Engineer: The target is cytochrome c from a Verrucomicrobiota bacterium: MMLRWQVTESVLLMALILGSCSKPREDSASTAGEPTTHAGETIFQTRCFVCHGREGQGNGPASTGLGAPVRDLTSPSWQDSASDETIRSVIRNGAQAVGGSAAMTPNRDLSDGQVESLVRYIRTLRRR

The starting antibody Fv, numbered sequentially along each chain, is: VH: DVQLQESGPGLVKPSQSLSLTCSVTGYSISSGYLWNWIRQFPGNKLEWMGYIFSNGGTGYNPSLKNRVSITRDTSKNQFFLKLNSVTAEDTARYYCTRMFSISGYWGQGTLVTVSA VL: DIVMTQSQKFMSTSVGDRVSITCKASQNIKYFVAWYQQKPGQSPKLLIYSASNRHTGVPDRFTGSGSGTDFTLTINNMKSEDLADYFCQQQRDVPYTFGAGTKLELK

This is the structural model for those sequences.
């Protein structure tokens, strides 16, 4: 029982150490974004909407027949539980990389600024 | 460079089926985007006919009354249009396109005449 | 079906002019409009997507504007190579309908 807790605490400590090594994006404040804010909406509405829908409800024109429901990005419970890091990873690497559907394929062609802008746009889809 | 090229018979008899192939190079049709068929009638009117999405899902123009089907062969990087029970009113130039991207790609179009 | 209306079938213009081509949707389509240029014997060429974003390689004399139901394609400093048919397309809902087109001609 104590050995399981010790391993868990060591993993968390290693994650906190790695997290403290990541520099905050201080220079992203200078680019916060005039160009990146609009870019996220543009990317979503030209690429992502076909499955996620124009409002992110998971009801896009290509959302049926996928073998699993498309995530409702407007859900407050999902918005509150999903970290920005997880959303960035799903965008870059596809959902299968985090145990999700292979139908959400990678977007490795997107720059870091484009991915950040897309995450910000996705957060705006949250229902009130 | 993404390129789309239509091919198929230029003449089809009434009541038969029109079948066209779109050959795609420079991008895998299973990797993203909607892959569409659009036709242009004499007099320049454009009509969206339907799409096949990169995952194989389809959507069709209701005006075609279930006469249309779109399929694909991902191993050949091709997608196909079939239009059943054609009439002279189906005479048009048929285009395949990749829509809903910042890089709109269209084939050259192929003329299909429906005549006895 | 969402009807896209281009009320001017023909427009007479001169080189150097500012030309505005309009398109009206029968219902609110937010900004989900594309604009295309078609020259004789050619396929349509994407100019503008999402109402205001230029496609790669489109000269900056082409601008798109509008939202909701009223959309405009503007050509600043019109050139002879800009003589073509111009179509709008709504991209909000199936079926993705086109306007009937506007043909630019020299005066």
């Amino acid at each position: 029982m104590m050995l399981r807790w010790q391993v868990t605490e060591s993993v968390l400590l290693m994650a906190l150490i790695l997290g403290s090594c990541s520099k905050p994006r201080e220079d992203s404040a200078s680019t916060a974004g005039e160009p990146t804010t609009h870019a996220g909406e543009t990317i979503f509405q030209t690429r992502c909407f076909v499955c996620h829908g124009r409002e992110g409800q998971g009801n896009g024109p290509a959302s049926t027949g996928l073998g699993a429901p498309v995530r409702d990005l407007t859900s407050p419970s999902w918005q509150d539980s999903a970290s920005d890091e997880t959303i960035r990873s799903v965008i870059r690497n596809g959902a299968q990389a985090v145990g999700g559907s292979a139908a959400m394929t990678p977007n490795r062609d997107l720059s870091d600024g484009q991915v950040e802008s897309l995450v910000r746009y996705i957060r705006t889809l949250r229902r009130r | 460079d993404v390129q789309l090229q239509e091919s198929g018979p230029g003449l089809v008899k009434p009541s038969q089926s029109l079948s066209l192939t779109c050959s795609v190079t420079g991008y895998s049709i299973s990797s993203g985007y909607l892959w569409n068929w659009i036709r242009q009638f004499p007099g320049n009117k454009l009509e969206w006919m339907g799409y096949i999405f990169s995952n194989g899902g389809t959507g069709y123009n209701p005006s075609l009354k279930n006469r249309v089907s779109i399929t694909r062969d991902t191993s050949k990087n091709q997608f196909f249009l079939k239009l059943n029970s054609v009439t002279a009113e189906d005479t048009a130039r048929y285009y395949c396109t990749r829509m809903f991207s910042i890089s709109g790609y269209w084939g050259q179009g192929t003329l299909v005449t429906v005549s006895a | 079906d969402i009807v896209m209306t281009q009320s001017q079938k023909f427009m007479s213009t001169s080189v150097g002019d500012r030309v505005s081509i309009t398109c009206k949707a029968s219902q609110n389509i937010k900004y989900f409009v594309a604009w295309y240029q078609q020259k004789p014997g050619q396929s349509p060429k994407l100019l503008i997507y999402s109402a205001s974003n230029r496609h790669t390689g489109v000269p900056d004399r082409f601008t798109g504007s509008g939202s909701g139901t009223d959309f405009t394609l503007t050509i600043n400093n019109m050139k002879s190579e800009d003589l073509a048919d111009y179509f709008c397309q709504q991209q909000r809902d199936v079926p993705y309908t086109f306007g009937a087109g506007t043909k630019l001609e020299l005066k």

Analyst: The structures, and whether binding rises or falls, are computed predictions that no measurement confirms.

Engineer: What does L:F32->W/L:S50->E/L:R92->V/L:Y96->E do?

Analyst: The predicted effect is neutral, although the antibody docks differently. In CDR-L1, L:W32 lies against target Q45 and R54, as the phenylalanine does. The other three positions start with only glancing contacts: L:V92 trades one with target R54 for one with P61, and neither glutamate finds a steady partner. We keep the starting design.

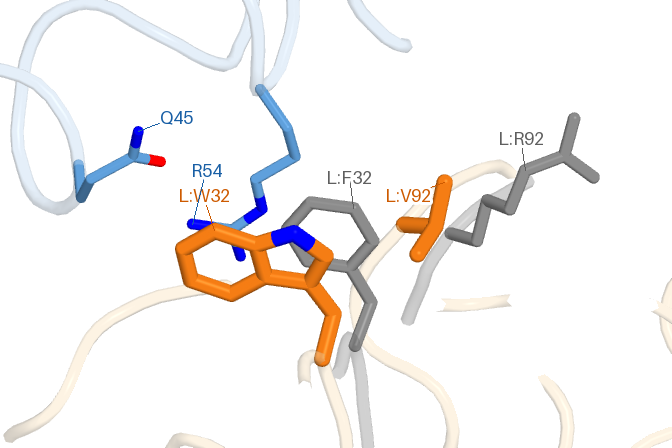
L:F32->W and L:R92->V near target Q45 and R54, with the old binder overlaid on the new pose, old side chains gray, new ones orange and target residues blue. These views use one predicted model apiece and draw its polar contacts as dashes; only those that persist from model to model count as bonds in the text.

Engineer: And H:Y51->E, in CDR-H2?

Analyst: It is predicted to diminish binding sharply. The tyrosine rests on target P61 and hydrogen-bonds to its backbone, whereas the variant has no reliable docked structure. A charged carboxylate is probably a poor substitute for a ring on this nonpolar patch.

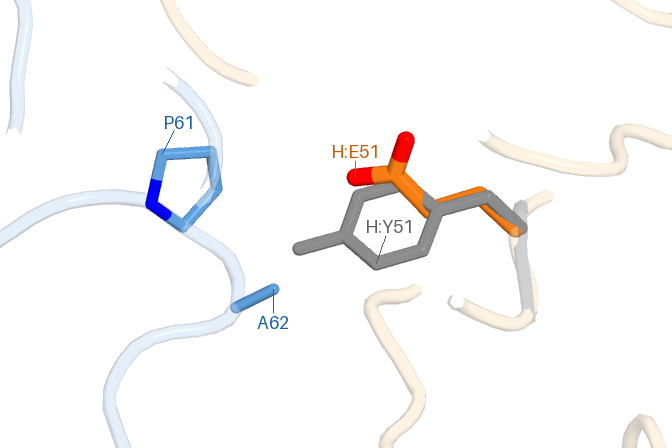
H:Y51->E beside target P61 and A62, with the variant overlaid on the earlier pose.

Engineer: How does H:L34->F/H:N55->A/L:F32->L/L:Y49->T fare?

Analyst: The predicted effect is strongly negative. Originally, H:L34 meets target V50 and L:F32 covers Q45 and R54, while H:N55 grazes L66 and the framework residue L:Y49 grazes T42 and T46. The new complex is too uncertain to read, and no single mutation can be blamed.

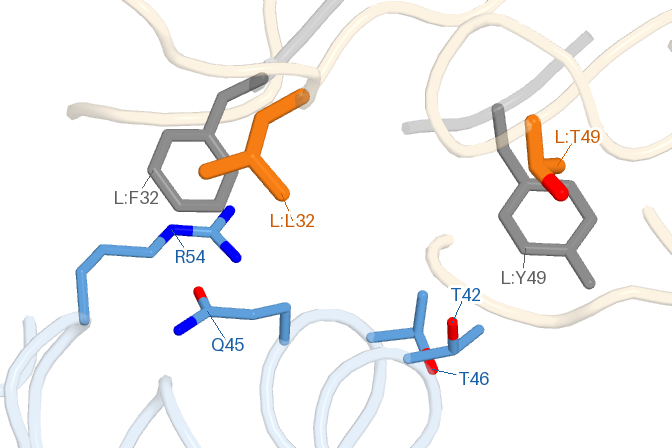
L:F32->L and L:Y49->T with target T42, Q45, T46 and R54.

Engineer: What about H:N55->G alone?

Analyst: Predicted binding is essentially unchanged. The asparagine only brushes target L66; with glycine, that touch disappears and the antibody shifts. This CDR-H2 side chain seems to contribute little, and the mutation is not kept.

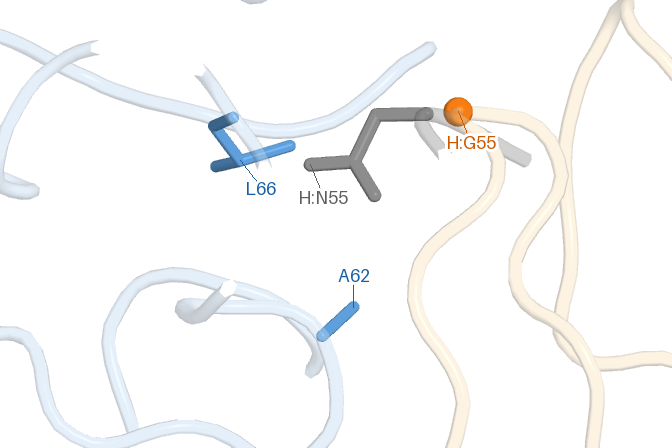
H:N55->G near target A62 and L66.

Engineer: Suppose we remove a hydroxyl with L:Y31->F?

Analyst: That is predicted to diminish binding. This CDR-L1 tyrosine sits against target E41 and Q45 and hydrogen-bonds to E41. Phenylalanine cannot donate that bond, a likely cause, though the variant's placement is too uncertain to confirm it.

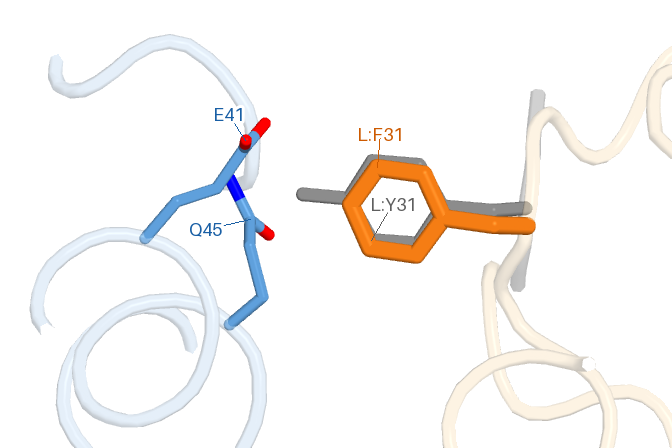
L:Y31->F beside target E41 and Q45.

Engineer: What happens with H:F100->G, in CDR-H3?

Analyst: The predicted effect is about neutral. The ring's contact with target F49 goes, the antibody shifts, and the glycine merely skims T46. The contacts don't explain why losing an aromatic pairing costs so little. The starting design remains the current lead.

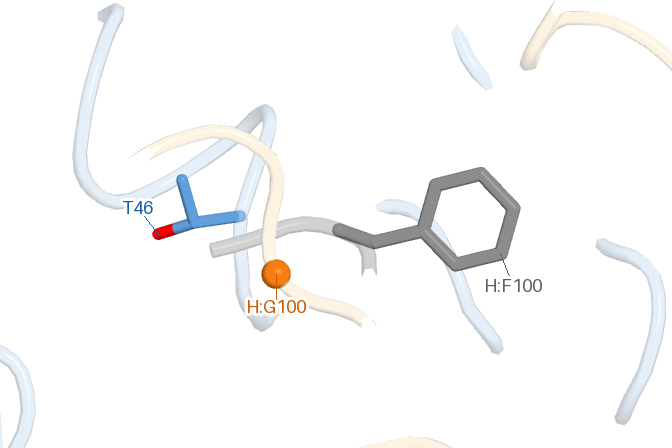
H:F100->G near target T46, with the old binder overlaid on the new pose.

Engineer: This round combines H:G32->K/H:G59->V/H:S101->G/L:N53->Y. What is the result?

Analyst: The set is predicted to boost binding greatly, and it becomes the current lead. Two glycines without steady contacts acquire partners: H:K32 in CDR-H1 lies along target R47 and N107 and forms a salt bridge with D109, while H:V59 in CDR-H2 covers P61 and A62. In CDR-L2, L:Y53 turns a faint touch on target H38 into real packing. H:G101, like the serine, makes little contact.

The antibody also shifts, bringing H:Y33 onto target T46, H:Y51 onto V50 and H:I102 onto T42. The broader interface plausibly explains the gain, but the four mutations share the credit.

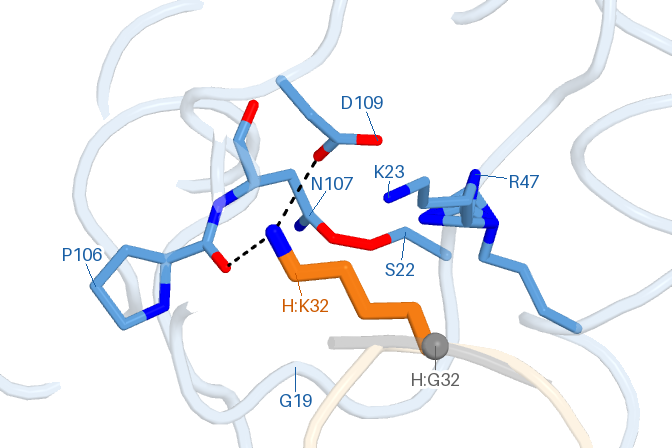
H:G32->K with target residues including R47, N107 and D109, and the old binder overlaid on the new pose.

Engineer: On that background, what does L:Q91->D do?

Analyst: The predicted effect is negative, and large. This CDR-L3 position keeps its backbone hydrogen bond to target R54 and adds a salt bridge to it. However, the antibody moves, separating H:Y33 from target T46, H:Y51 from V50 and H:V59 from P61. One new charge pair apparently cannot repay that lost packing.

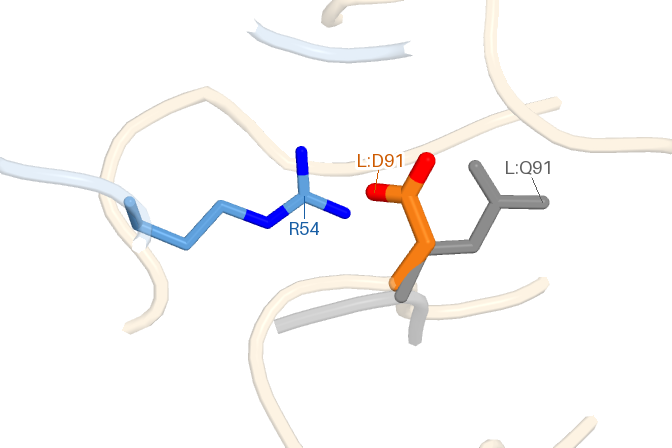
L:Q91->D beside target R54.

Engineer: And H:Y51->F?

Analyst: The predicted effect is positive, making this the current lead. By now the tyrosine rests on target V50, without its original bond to P61. Phenylalanine keeps that contact, and a shift lets H:K32 hydrogen-bond to target T105. Taken with the glutamate result, this suggests the position wants a hydrophobic ring, with the hydroxyl dispensable in this arrangement.

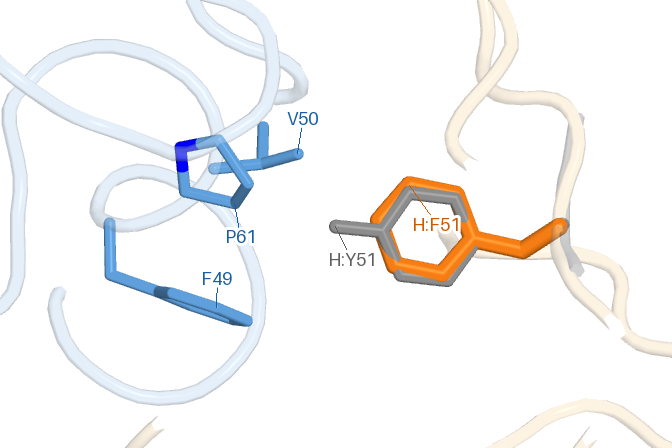
H:Y51->F with target F49, V50 and P61.

Engineer: What comes of H:L34->P, in CDR-H1?

Analyst: Proline is predicted to boost binding and joins the current lead. Leucine contacts target F49 and V50, and proline only V50. H:I102 gains packing on target T46, while H:K32 loses a hydrogen bond to T105 and L:V94 leaves P61. That trade doesn't clearly explain the gain; proline may steady the loop while remaining nonpolar.

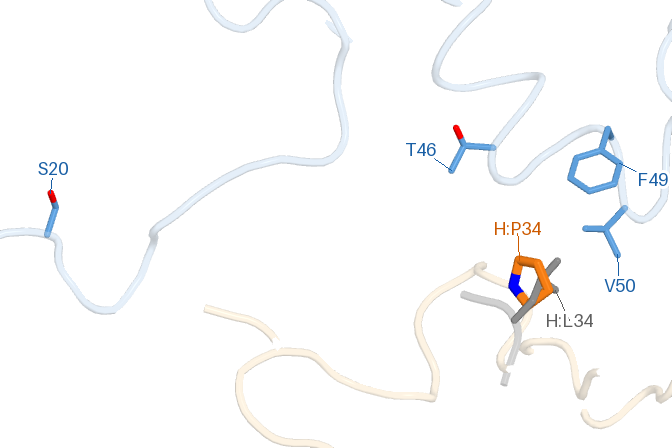
H:L34->P with target S20, T46, F49 and V50.

Engineer: How about H:Y105->L, in CDR-H3?

Analyst: The predicted effect is negative. Neither residue contacts the target steadily, yet nearby H:I102 loses both its packing and its backbone hydrogen bond with target T46. The tyrosine may help hold the loop in shape.

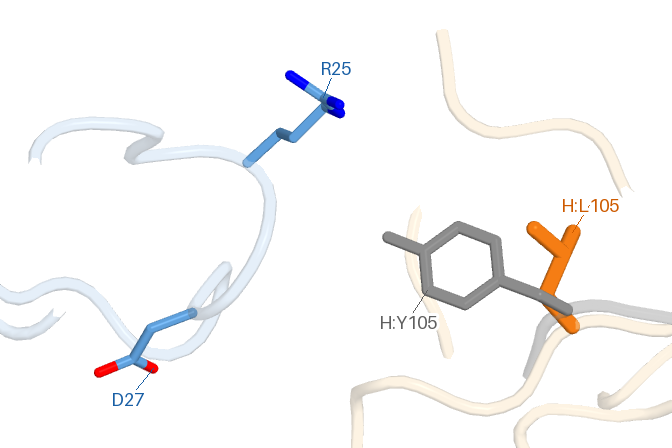
H:Y105->L near target R25 and D27.

Engineer: What does H:Y33->L change?

Analyst: It is predicted to diminish binding. This CDR-H1 tyrosine nestles against target D27, T46 and R47, hydrogen-bonding to D27 and R47. Leucine lacks both the flat ring and the hydroxyl, and only grazes T46 and R47. As the antibody shifts, L:V94 regains target P61, but H:Y27 loses its hydrogen bond to D109 and H:I102 lets go of T46.

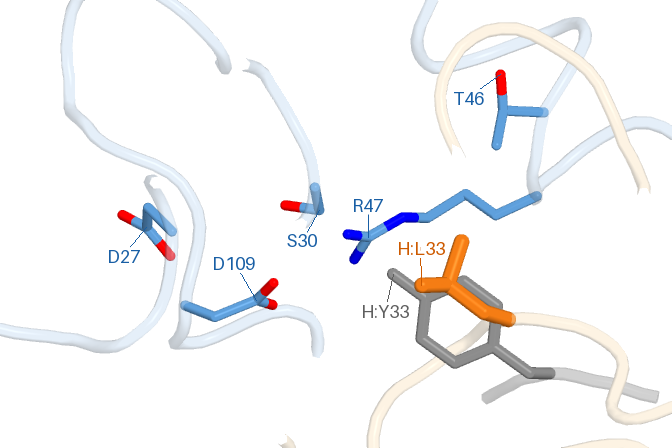
H:Y33->L with target residues including D27, T46 and R47.

Engineer: And a positive charge, through H:Y105->R?

Analyst: Here the predicted effect is negative too. Arginine finds no steady partner. H:F100 picks up target T46, but H:I102 again loses it, and the bond from H:Y27 to target D109 breaks. Two very different replacements disturb the same contact, which supports an indirect structural role for the tyrosine.

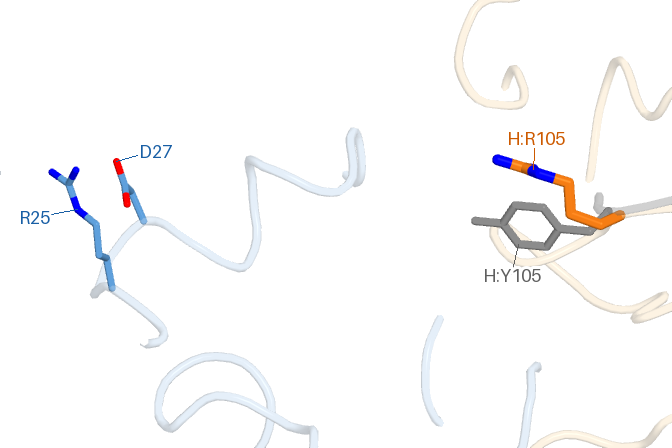
H:Y105->R near target R25 and D27.

Engineer: What if we make H:P34->S?

Analyst: Serine is predicted to diminish binding. It gives up proline's contact with target V50. The antibody shifts, and H:K32 gains hydrogen bonds to target T105 and N107 while H:Y27 loses its bond to D109. A small polar side chain probably covers valine poorly and restrains the loop less.

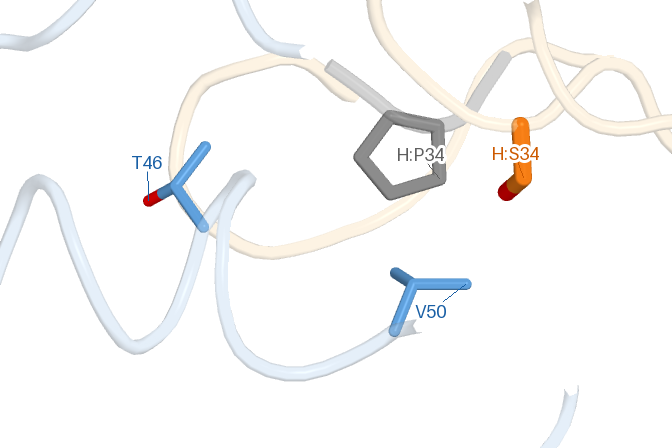
H:P34->S with target T46 and V50.

Engineer: How does L:K30->Y, in CDR-L1, compare?

Analyst: Its predicted effect is negative. Lysine forms a salt bridge with target E55, which tyrosine scarcely reaches. Losing that charge pairing is the likely cost.

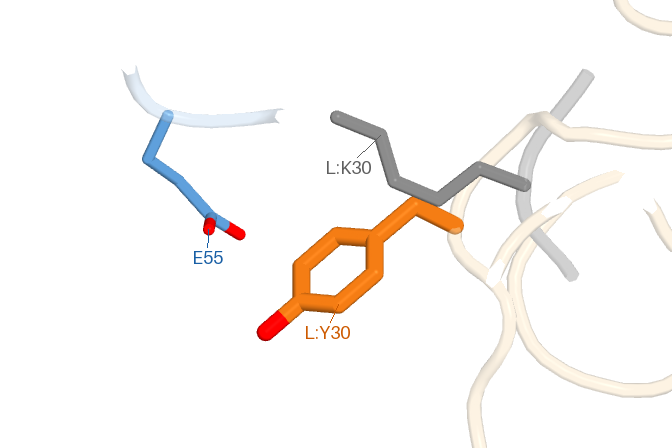
L:K30->Y beside target E55.

Engineer: What about H:K32->L/H:I102->L/L:Y31->K/L:R92->Y?

Analyst: Together they are predicted to diminish binding substantially. H:L32 gives up target R47, N107 and the T105 backbone, and just brushes S22. H:L102 keeps target D27 and adds E26, but leaves T42 and T46. L:K31 replaces a hydrogen bond to target E41 with a salt bridge, while L:Y92 exchanges a salt bridge to E55 for packing on R54. H:Y33 also loses its packing on target R47. The losses around T46 and R47 may matter, but the mutations' effects cannot be separated.

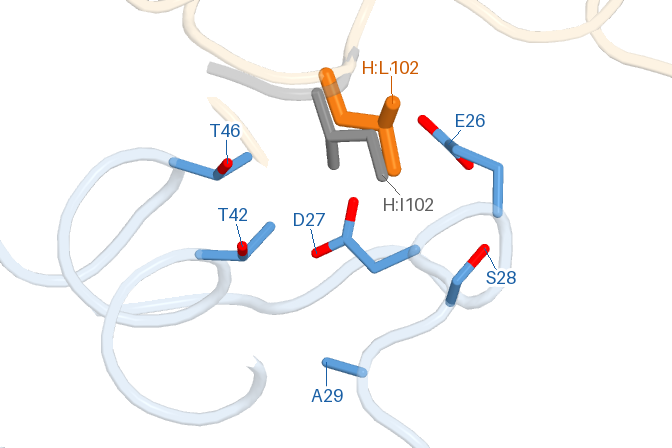
H:I102->L with target residues including E26, D27, T42 and T46.

Engineer: Which design comes out best overall?

Analyst: The one carrying H:G32->K/H:L34->P/H:Y51->F/H:G59->V/H:S101->G/L:N53->Y. It is predicted to bind far better than the start, with a confidently modelled interface: VH: DVQLQESGPGLVKPSQSLSLTCSVTGYSISSKYPWNWIRQFPGNKLEWMGFIFSNGGTVYNPSLKNRVSITRDTSKNQFFLKLNSVTAEDTARYYCTRMFGISGYWGQGTLVTVSA VL: DIVMTQSQKFMSTSVGDRVSITCKASQNIKYFVAWYQQKPGQSPKLLIYSASYRHTGVPDRFTGSGSGTDFTLTINNMKSEDLADYFCQQQRDVPYTFGAGTKLELK

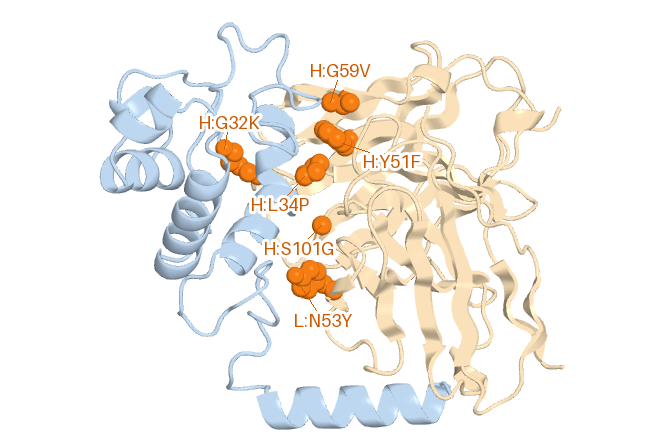
The whole final complex, with the target pale blue, the binder pale orange and side chains that differ from the start as orange spheres.

Engineer: So what does this target want from a binder?

Analyst: The predictions favor nonpolar cover for target V50, C51, P61 and A62, supplied by H:P34, H:F51, H:F53 and H:V59. Around target T46 and R47, they favor a hydrogen-bonding aromatic at H:Y33 and the packing and backbone bond of H:I102, apparently supported by H:Y105. H:K32, reaching target R47, T105 and N107, and L:Y53, against H38, belong to the favored combination, though neither is assessed alone.

Acidic target residues pair with donors and positive charges: E41 with L:Y31, E55 with L:K30 and L:R92, D27 with H:R98, and D109 with H:Y27.

The predictions disfavor glutamate at H:51, serine at H:34, aspartate at L:91, and removing the L:Y31 hydroxyl or the L:K30 charge. They also argue against accepting a new salt bridge at the cost of packing elsewhere, or assuming that a residue without target contacts is free to change.